The target is a streptococcal hemagglutinin, possibly a single domain of it: MQEFFETDFGEQLKSSVRKTKRQYDGQTIYEVVDKSIPGLKKGDQLYLDGSHKDHIEVFDKRGKFKKVINLDGSVNDVKTKNALGRNI

The starting binder is an antibody Fv: VH: DVQLVESGGGLVQPGGSRKLSCAASGFTKKFLTMHWVRQAPEKGLEWVAYISLKGNSKYYADTVKGRFTISRDNPKNTLFLQMTSLRSEDTAMYYCARYEFNKTVFAPVLKVWGAGTTVTVSS VL: DIQLTQSPASLAVSLGQRVTISCRASESVSLTDIEYLQWYQQKPGQPPKLLIYAASHLESGVPARFSGSGSGTDFSLNIHPVEEDDIAMYFCQQSLKTKLTFGGGTKLEIK

Here is the predicted structure of the unmutated complex.
Amino acid sequence: MQEFFETDFGEQLKSSVRKTKRQYDGQTIYEVVDKSIPGLKKGDQLYLDGSHKDHIEVFDKRGKFKKVINLDGSVNDVKTKNALGRNI
Amino acid sequence: DVQLVESGGGLVQPGGSRKLSCAASGFTKKFLTMHWVRQAPEKGLEWVAYISLKGNSKYYADTVKGRFTISRDNPKNTLFLQMTSLRSEDTAMYYCARYEFNKTVFAPVLKVWGAGTTVTVSS
Amino acid sequence: DIQLTQSPASLAVSLGQRVTISCRASESVSLTDIEYLQWYQQKPGQPPKLLIYAASHLESGVPARFSGSGSGTDFSLNIHPVEEDDIAMYFCQQSLKTKLTFGGGTKLEIK
């Protein structure tokens, strides 16, 4: 997450999330705290992929899967499709 | 503003090879995702390839996969497209284009385009 | 792959008229309430220029006579009033998939 927060996309996101003490697949869950972000809602949960750390997984506040996004902010459509129906 | 300038086009025989370059100039804070997009004469736009900001993720259109290789030299702000086994259907204007993050919609868009370089594959 | 179908393929209108260009996607380009649909203008001998992003957001420096609407699979670009500078090709483009796709284009002429 620290390296991601140094990218253009990551810098914009950093001020709108907080670190939680929860984890998923060994990765710290961050929570969206700002409602002004398009495509994200306050309480949405995200974490950096633990394998290659090259994408972000997004879940709603109840843990239902929303989308996978690349580190440039674009949708990762293959991983989004493969993750449909997941819960955390 | 960032300007993108493609080079390396020209006439090539079927089965031949070409390496296109795209030089970025102007102010740039960080390396961004880059694309190649082509346009055949009097035709629409066709996406060709994607390279991530660090160069560690690459994607290709099915029409060029296995024949084209995208790469970048970040210290030199240069993007490349290595083309091999060229066919007549590869004849096109080749554009490099840059994703730019847009905070209003919290997503990148293809905003900055080069002027293009023409590749003509003909006997 | 998401196919984009534009209509009409070409049209000629008088200055000051309204133009509506349609773009229909083979599957939804919406995810998490974002429409991953752009519109580009391309004049002869030039690269594409971004007009509209995310279906309805006007790019900086683009005149307010351009507007975009739609969601899911059905989108429109509107130009009113049409001016001589608007003679160009117009393309829609989706960015929901990594494999970007463009509509076939619409040629606008002034009669």
């Amino acid at each position: 997450m620290q390296e991601f927060f140094e990218t253009d996309f990551g810098e914009q996101l950093k001020s709108s999330v907080r670190k939680t003490k929860r984890q998923y697949d060994g990765q710290t869950i961050y929570e969206v705290v700002d409602k002004s972000i398009p495509g994200l809602k306050k309480g949405d949960q995200l974490y950096l992929d633990g394998s290659h750390k090259d994408h972000i997984e997004v879940f709603d506040k109840r843990g239902k899967f929303k989308k996978v996004i690349n580190l440039d902010g674009s949708v990762n459509d293959v991983k989004t499709k493969n993750a449909l129906g997941r819960n955390i | 503003d960032v300007q993108l300038v493609e080079s390396g086009g020209g006439l090539v025989q079927p089965g031949g090879s070409r390496k296109l370059s795209c030089a970025a100039s102007g102010f740039t804070k960080k390396f961004l995702t880059m694309h190649w997009v082509r346009q055949a004469p009097e035709k629409g736009l066709e996406w060709v390839a994607y390279i991530s900001l660090k160069g560690n993720s690459k994607y290709y259109a099915d029409t060029v996969k296995g024949r084209f290789t995208i790469s970048r030299d970040n210290p030199k702000n240069t993007l490349f497209l290595q083309m091999t086994s060229l066919r007549s259907e590869d004849t096109a204007m080749y554009y490099c284009a840059r994703y730019e993050f847009n905070k209003t919609v919290f997503a990148p868009v293809l905003k900055v385009w080069g002027a293009g370089t023409t590749v003509t594959v003909s006997s | 792959d998401i196919q984009l179908t534009q209509s009409p393929a070409s049209l000629a209108v008088s200055l000051g008229q309204r133009v509506t260009i349609s773009c229909r996607a083979s599957e939804s380009v919406s995810l998490t309430d974002i429409e991953y649909l752009q519109w580009y203008q391309q004049k002869p001998g030039q690269p594409p220029k971004l007009l509209i992003y995310a279906a309805s957001h006007l790019e900086s420096g683009v005149p307010a006579r351009f507007s975009g609407s739609g969601s899911g699979t059905d989108f429109s670009l509107n130009i009113h009033p049409v001016e001589e500078d608007d003679i160009a090709m117009y393309f829609c483009q989706q960015s929901l998939k990594t494999k970007l796709t463009f509509g076939g284009g619409t040629k606008l002429e002034i009669k």

Numbering is sequential along each chain. Binder residues are marked VH or VL, and unmarked residues are the target's. All structures and binding changes come from a computer model judging predicted interfaces, with nothing measured.

The site combines a largely nonpolar patch (Phe9, Gln12, Leu13, Ile37, Pro38) with many acidic residues, including Glu3, Asp8, Glu11, Asp54, Asp72 and Asp77. Initially, CDR-H3 covers the patch, CDR-H1 and CDR-H2 hydrogen-bond to Asp72, and VL meets Lys67, Val75 and Asp77.

Round 1 combines VH N56S/F106Y with VL T32D. VH Asn56 has no stable contact, VH Phe106 covers the patch, and VL Thr32 hydrogen-bonds to Lys67. Is the variant a worse binder than the start?

No, it is predicted to bind better and becomes the working design. VH Ser56 lies against His52 and hydrogen-bonds to Asp54, which also gains bonds from VH Ser52 and VH Lys54. VL Asp32 forms a salt bridge with Lys67. These polar gains may outweigh VH Tyr106 losing touch with Phe9 and Leu13.

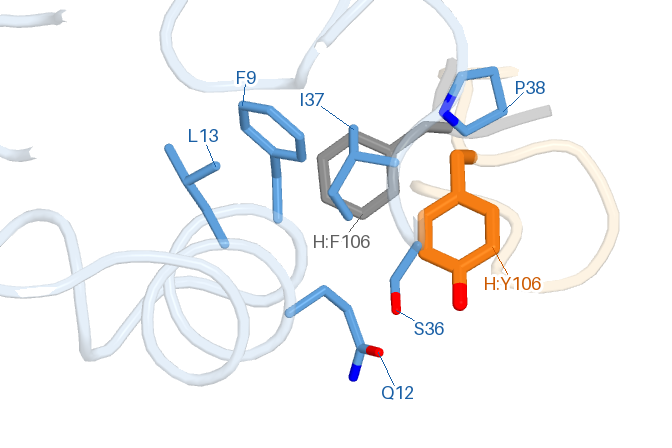
VH F106Y is shown near Phe9, Gln12, Ile37 and Pro38, with the old side chain gray, the new one orange and target residues blue. Here and below, any dashes link polar atoms that lie close in one sampled model; a bond that most other predictions lack is treated as absent in the text.

Round 2 is VH K30R/S52R/G55H/K103N. VH Lys30 pairs with Glu3, VH Ser52 and VH Gly55 hydrogen-bond to Asp54, and VH Lys103 touches Gln12. True or false: this variant would outperform the working design?

False, it is predicted to bind far worse. No reliable pose emerges, though bulkier side chains plausibly crowd the loop around Asp54.

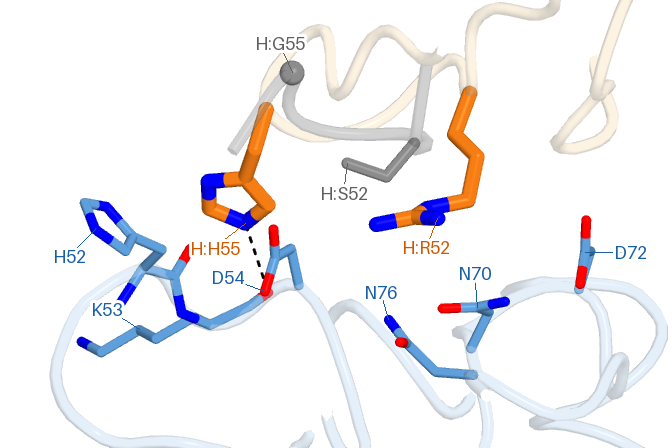
VH S52R/G55H is shown with His52, Asp54 and Asn70.

Round 3 brings VH G55L/Y59H and VL D32Y. The VH Gly55 backbone bonds to Asp54, VH Tyr59 meets Asn76 and Val78, and VL Asp32 pairs with Lys67. What does this do to affinity?

It sharply lowers predicted affinity, leaving the binder's placement uncertain. Losing a salt bridge or glycine's backbone freedom could be responsible.

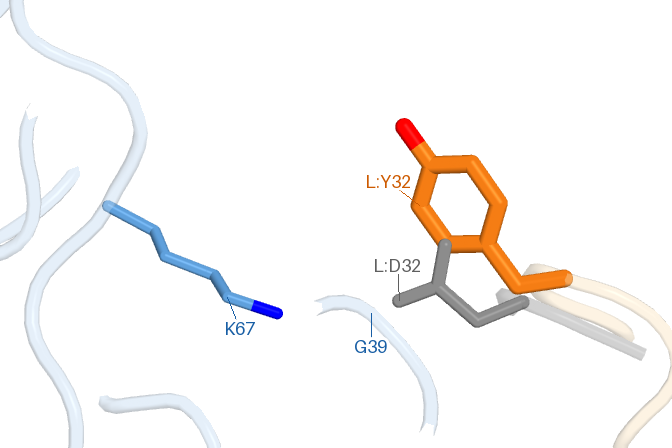
VL D32Y is overlaid on the earlier design's pose beside Gly39 and Lys67.

Round 4 tries VH S52K/S56R/S57Y/F101Y. The first two serines hydrogen-bond to Asp54, the third grazes it, and VH Phe101 rests on Asp8, Phe9 and Gln12. Is the variant predicted to bind more strongly?

No, it appears much weaker and cannot be placed reliably. Three large replacements may simply not fit around Asp54, even though two offer complementary charge.

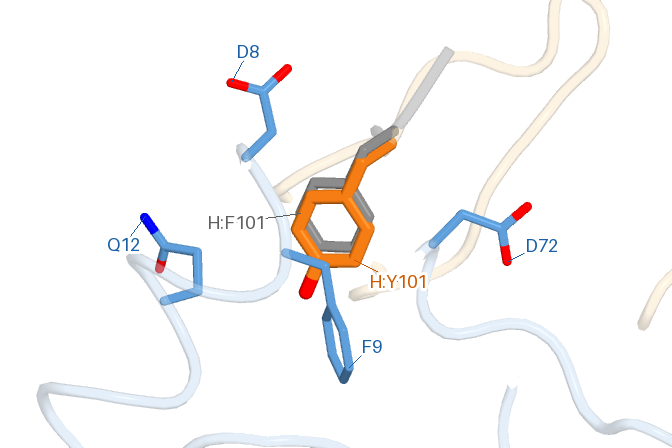
VH F101Y is shown with Asp8, Phe9, Gln12 and Asp72.

Round 5 makes VH F31H/Y106L. VH Phe31 has no lasting contact, while VH Tyr106 touches Gln12, Ile37 and Pro38. Is the binder worse afterward?

No, it is predicted to bind better, and both mutations are kept. VH His31 also lacks a steady partner, and VH Leu106 retains Gln12 and Pro38 but loses Ile37. The contacts do not explain the gain.

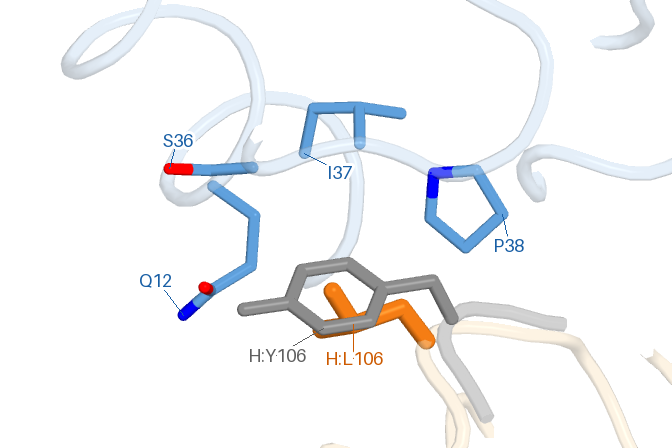
VH Y106L is shown beside Gln12, Ile37 and Pro38.

Round 6 joins VH K29N/V105F/P108S to VL T98R. VH Lys29 pairs with Glu11, VH Val105 grazes Pro38, VH Pro108 sits on Asp72 and Ser74, and VL Thr98 hydrogen-bonds to Asp77. True or false: the variant would beat the working design?

False, modelled binding falls far short, with no dependable pose. Proline's rigidity and threonine's short-range hydrogen bonding may both be missed.

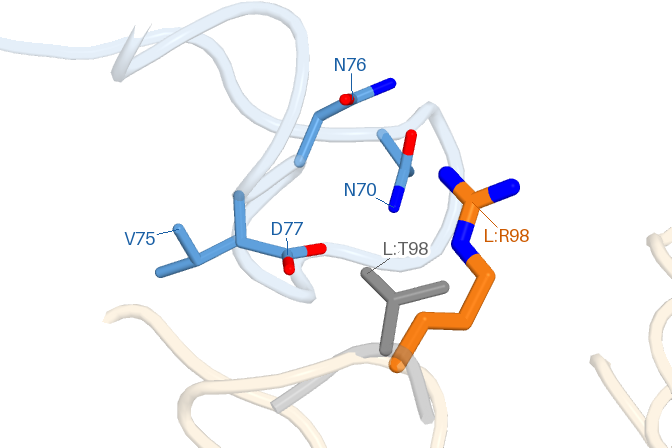
VL T98R is shown near Val75, Asn76 and Asp77.

Round 7 is VH T33D/S56H/Y59I/F101A. VH Thr33 bonds to Asp72 and VH Ser56 to Asp54, while VH Tyr59 touches Val78 and VH Phe101 lies against Phe9 and its neighbors. What happens to affinity?

It is predicted to drop steeply. The pose is unresolved, but placing an acid beside Asp72 and removing aromatic packing are both likely costs.

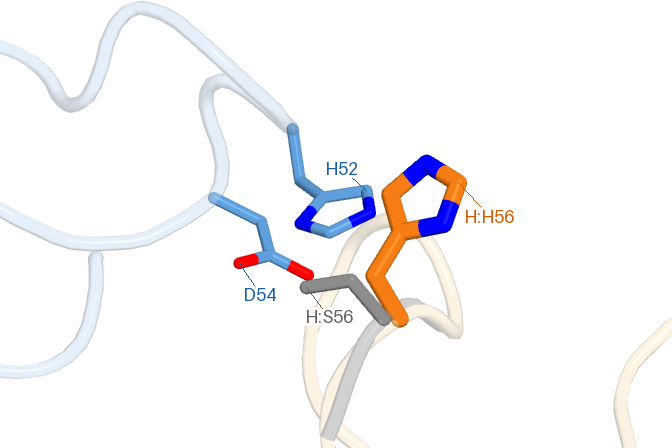
VH S56H is shown with His52 and Asp54.

Round 8 applies VH T33D/S52D/S56R and VL T98D. All replace hydroxyl-bearing residues bonded to aspartates: VH Thr33 to Asp72, both serines to Asp54, and VL Thr98 to Asp77. Is stronger binding predicted?

No, it appears far weaker, and no trustworthy complex results. Each new aspartate would face a target aspartate, so repulsion is a reasonable inference.

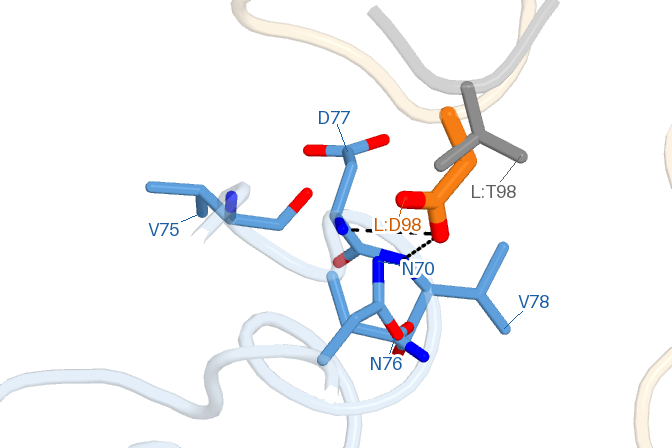
VL T98D is shown near Asn76, Asp77 and Val78.

Round 9 pairs VH T33A with VL K97R. VH Thr33 hydrogen-bonds to Asp72, and VL Lys97 leans on Asp77. Does this make a worse binder?

No, predicted binding is about the same, and the working design stays. VL Arg97 still touches Asp77, VH Ala33 only brushes Asp72, and VH Tyr50 loses its bond to Asn70. The threonine's hydrogen bond seems dispensable, unless the arginine compensates.

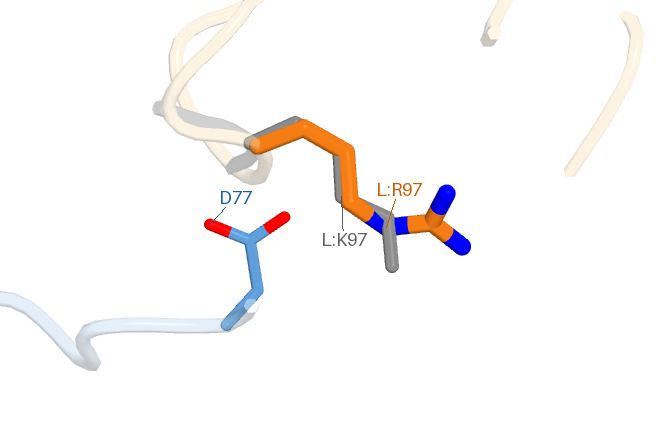
VL K97R is shown beside Asp77.

Round 10 tests VH S52T/P108E with VL I34V. VH Ser52 bonds to Asp54, VH Pro108 contacts Asp72 and Ser74, and VL Ile34 contacts Pro38. True or false: this variant would outperform the working design?

False, it is predicted to underperform badly. Both conservative replacements keep their contacts, but VH Glu108 puts negative charge near Asp72, making it the likeliest cause.

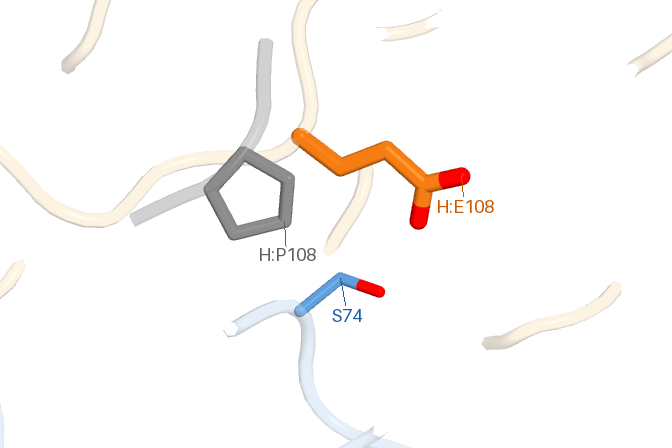
VH P108E is shown near Ser74, with the old binder overlaid on the new pose.

Round 11 introduces VH P108G and VL L31V. The proline rests on Asp72 and Ser74, the leucine on Val75. What does the pair do to affinity?

It greatly lowers computed affinity. Neither new residue holds a contact, and VL Asp32 loses its salt bridge to Lys67. Glycine adds no charge, which suggests that proline's shape and stiffness matter, although the VL mutation may contribute.

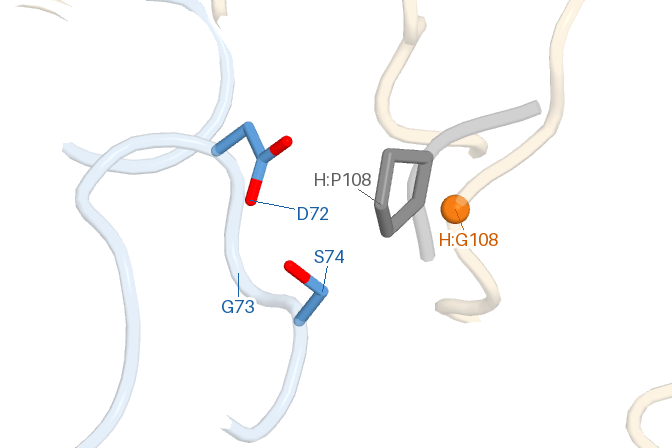
VH P108G is shown with Asp72, Gly73 and Ser74.

Round 12 combines VH L32S/L53I/L106Y with VL D33E. VH Leu53 touches Leu71, VH Leu106 touches Gln12 and Pro38, and the other two lack steady partners. Is the variant predicted to bind more strongly?

Yes, it appears stronger and becomes the working design. VH Tyr106 regains Ile37, VH Ile53 keeps Leu71, and VH Tyr59 bonds to Asn76. The reverse swap at VH 106 also accompanied a gain in round 5, so the benefit may come from the other mutations, perhaps through loop shape.

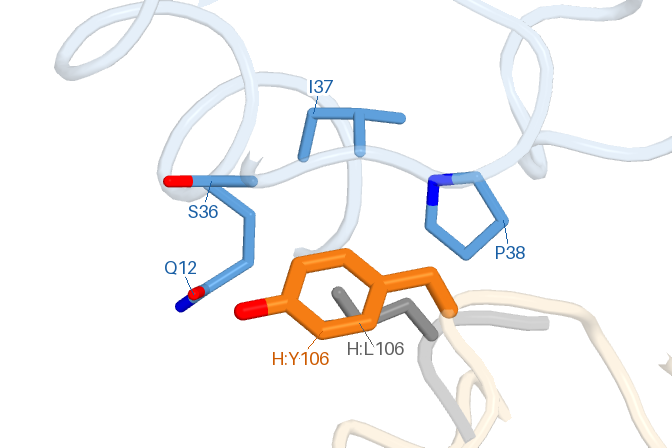
VH L106Y is shown beside Gln12, Ile37 and Pro38.

Round 13 is VH K30R/T33A/S57D/Y106W. VH Lys30 grazes Glu6, VH Thr33 bonds to Asp72, VH Ser57 brushes Asp54 and Lys79, and VH Tyr106 covers part of the patch. Is the binder worse for these mutations?

No, it is predicted to bind better, and all four carry forward. VH Arg30 bridges to Asp8 and Glu11 and bonds to the Glu6 backbone. VH Trp106 spans the whole patch, including Phe9 and Leu13. VH Ala33 settles against Asp72, which VH Tyr50 now hydrogen-bonds, and VH Asp57 pairs with Lys79 despite lying near Asp54. Added charge pairing and broader nonpolar coverage probably share the credit.

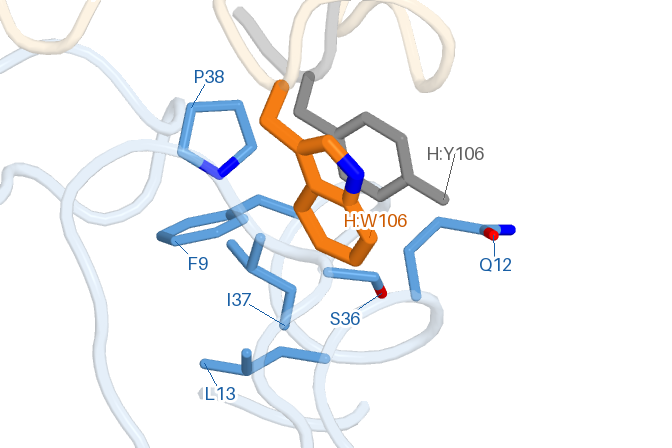
VH Y106W is shown with Phe9, Gln12, Leu13, Ile37 and Pro38.

Round 14 makes VH K54Y/S56R/W106I and VL I34S. VH Lys54 pairs with Glu3 and, like VH Ser56, bonds to Asp54. VH Trp106 covers the patch, and VL Ile34 touches Pro38. True or false: the variant would beat the working design?

False, predicted binding is far worse. VH Arg56 takes over Glu3, but VH 54, 55 and 56 lose their hydrogen bonds to Asp54. VH Ile106 misses Leu13, and VL Ser34 hardly reaches Pro38. A relocated salt bridge apparently cannot offset these losses.

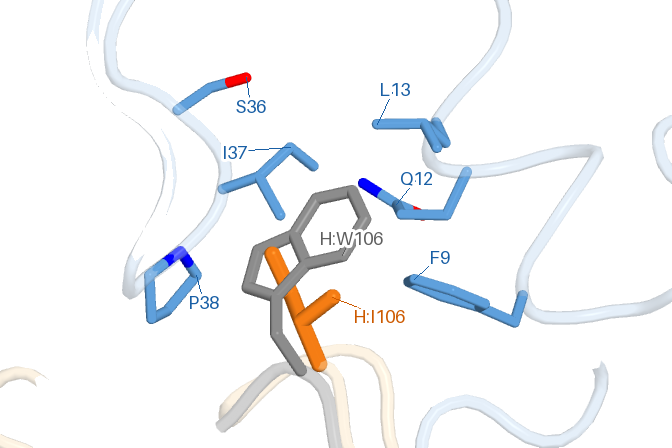
VH W106I is shown with Phe9, Leu13, Ile37 and Pro38.

Round 15 tries VH Y50E/D57L/Y59L/A107D. VH Tyr50 bonds to Asp72, VH Asp57 pairs with Lys79, VH Tyr59 meets Asn76 and Val78, and VH Ala107 grazes Gly73. How does affinity respond?

It falls sharply in the model. VH Glu50 faces the like-charged Asp72, VH Leu57 offers packing but no salt bridge, and VH Leu59 loses contact. Repulsion and lost polar bonds, including backbone bonds to Asp54, probably add up.

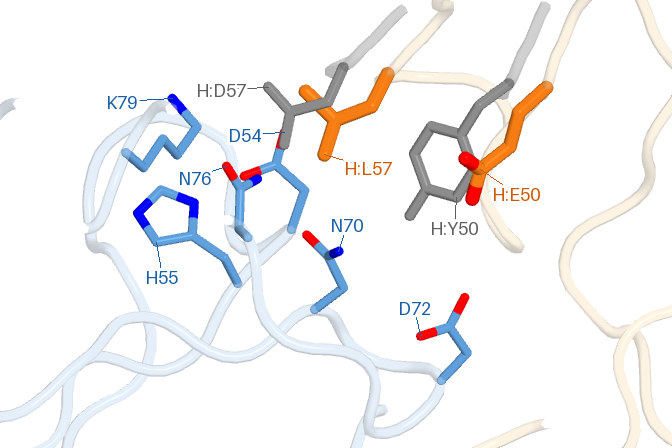
VH Y50E/D57L is shown with Asp54, Asp72 and Lys79.

Round 16 brings VH R30K/S32I/A33L and VL D32E. VH Arg30 bridges to Asp8 and Glu11, VH Ser32 grazes Asp72, VH Ala33 rests on it, and VL Asp32 pairs with Lys67. Is stronger binding predicted?

No, it appears far weaker. VL Glu32 keeps the salt bridge and VH Leu33 still touches Asp72, but VH Lys30 merely brushes Glu6. Losing the arginine's network is the likeliest explanation, though the mutation is not tested alone.

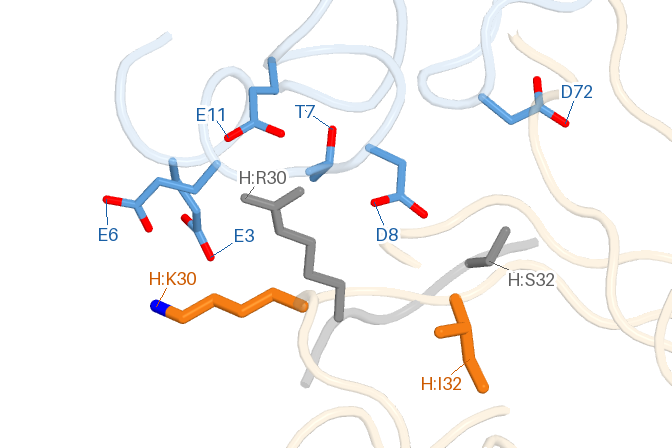
VH R30K/S32I is shown with Glu6, Asp8, Glu11 and Asp72.

The best design comes from round 13, building on rounds 1, 5 and 12, and is predicted to bind far better than the start, with a confidently modelled interface: VH: DVQLVESGGGLVQPGGSRKLSCAASGFTKRHSAMHWVRQAPEKGLEWVAYISIKGSDKYYADTVKGRFTISRDNPKNTLFLQMTSLRSEDTAMYYCARYEFNKTVWAPVLKVWGAGTTVTVSS VL: DIQLTQSPASLAVSLGQRVTISCRASESVSLDEIEYLQWYQQKPGQPPKLLIYAASHLESGVPARFSGSGSGTDFSLNIHPVEEDDIAMYFCQQSLKTKLTFGGGTKLEIK

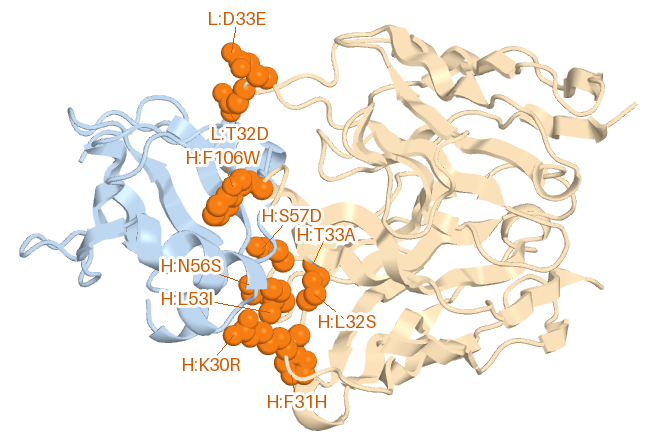
The final complex is shown with the target pale blue, the binder pale orange and side chains that differ from the start as orange spheres.

Because every round changes several residues, preferences at single positions are inferences. The predictions favor broad nonpolar coverage of the patch by VH Trp106, VH Phe101 and VL Ile34, with VH Pro108 against Asp72 to Ser74. Around Asp54, they favor small hydrogen-bonding residues: VH Ser52, VH Gly55 and VH Ser56. Neutral hydroxyls also suit Asp72 (VH Tyr50), Asn76 (VH Tyr59) and Asp77 (VL Thr98), while alanine suffices at VH 33.

Charges are favored where they find partners: VH Arg30 with Asp8 and Glu11, VH Lys54 with Glu3, VH Asp57 with Lys79, and VL Asp32 with Lys67. The predictions argue against acids facing Asp72 or Asp77, replacing VH Pro108, and putting bulky residues at VH 52, 55 or 56, even positively charged ones.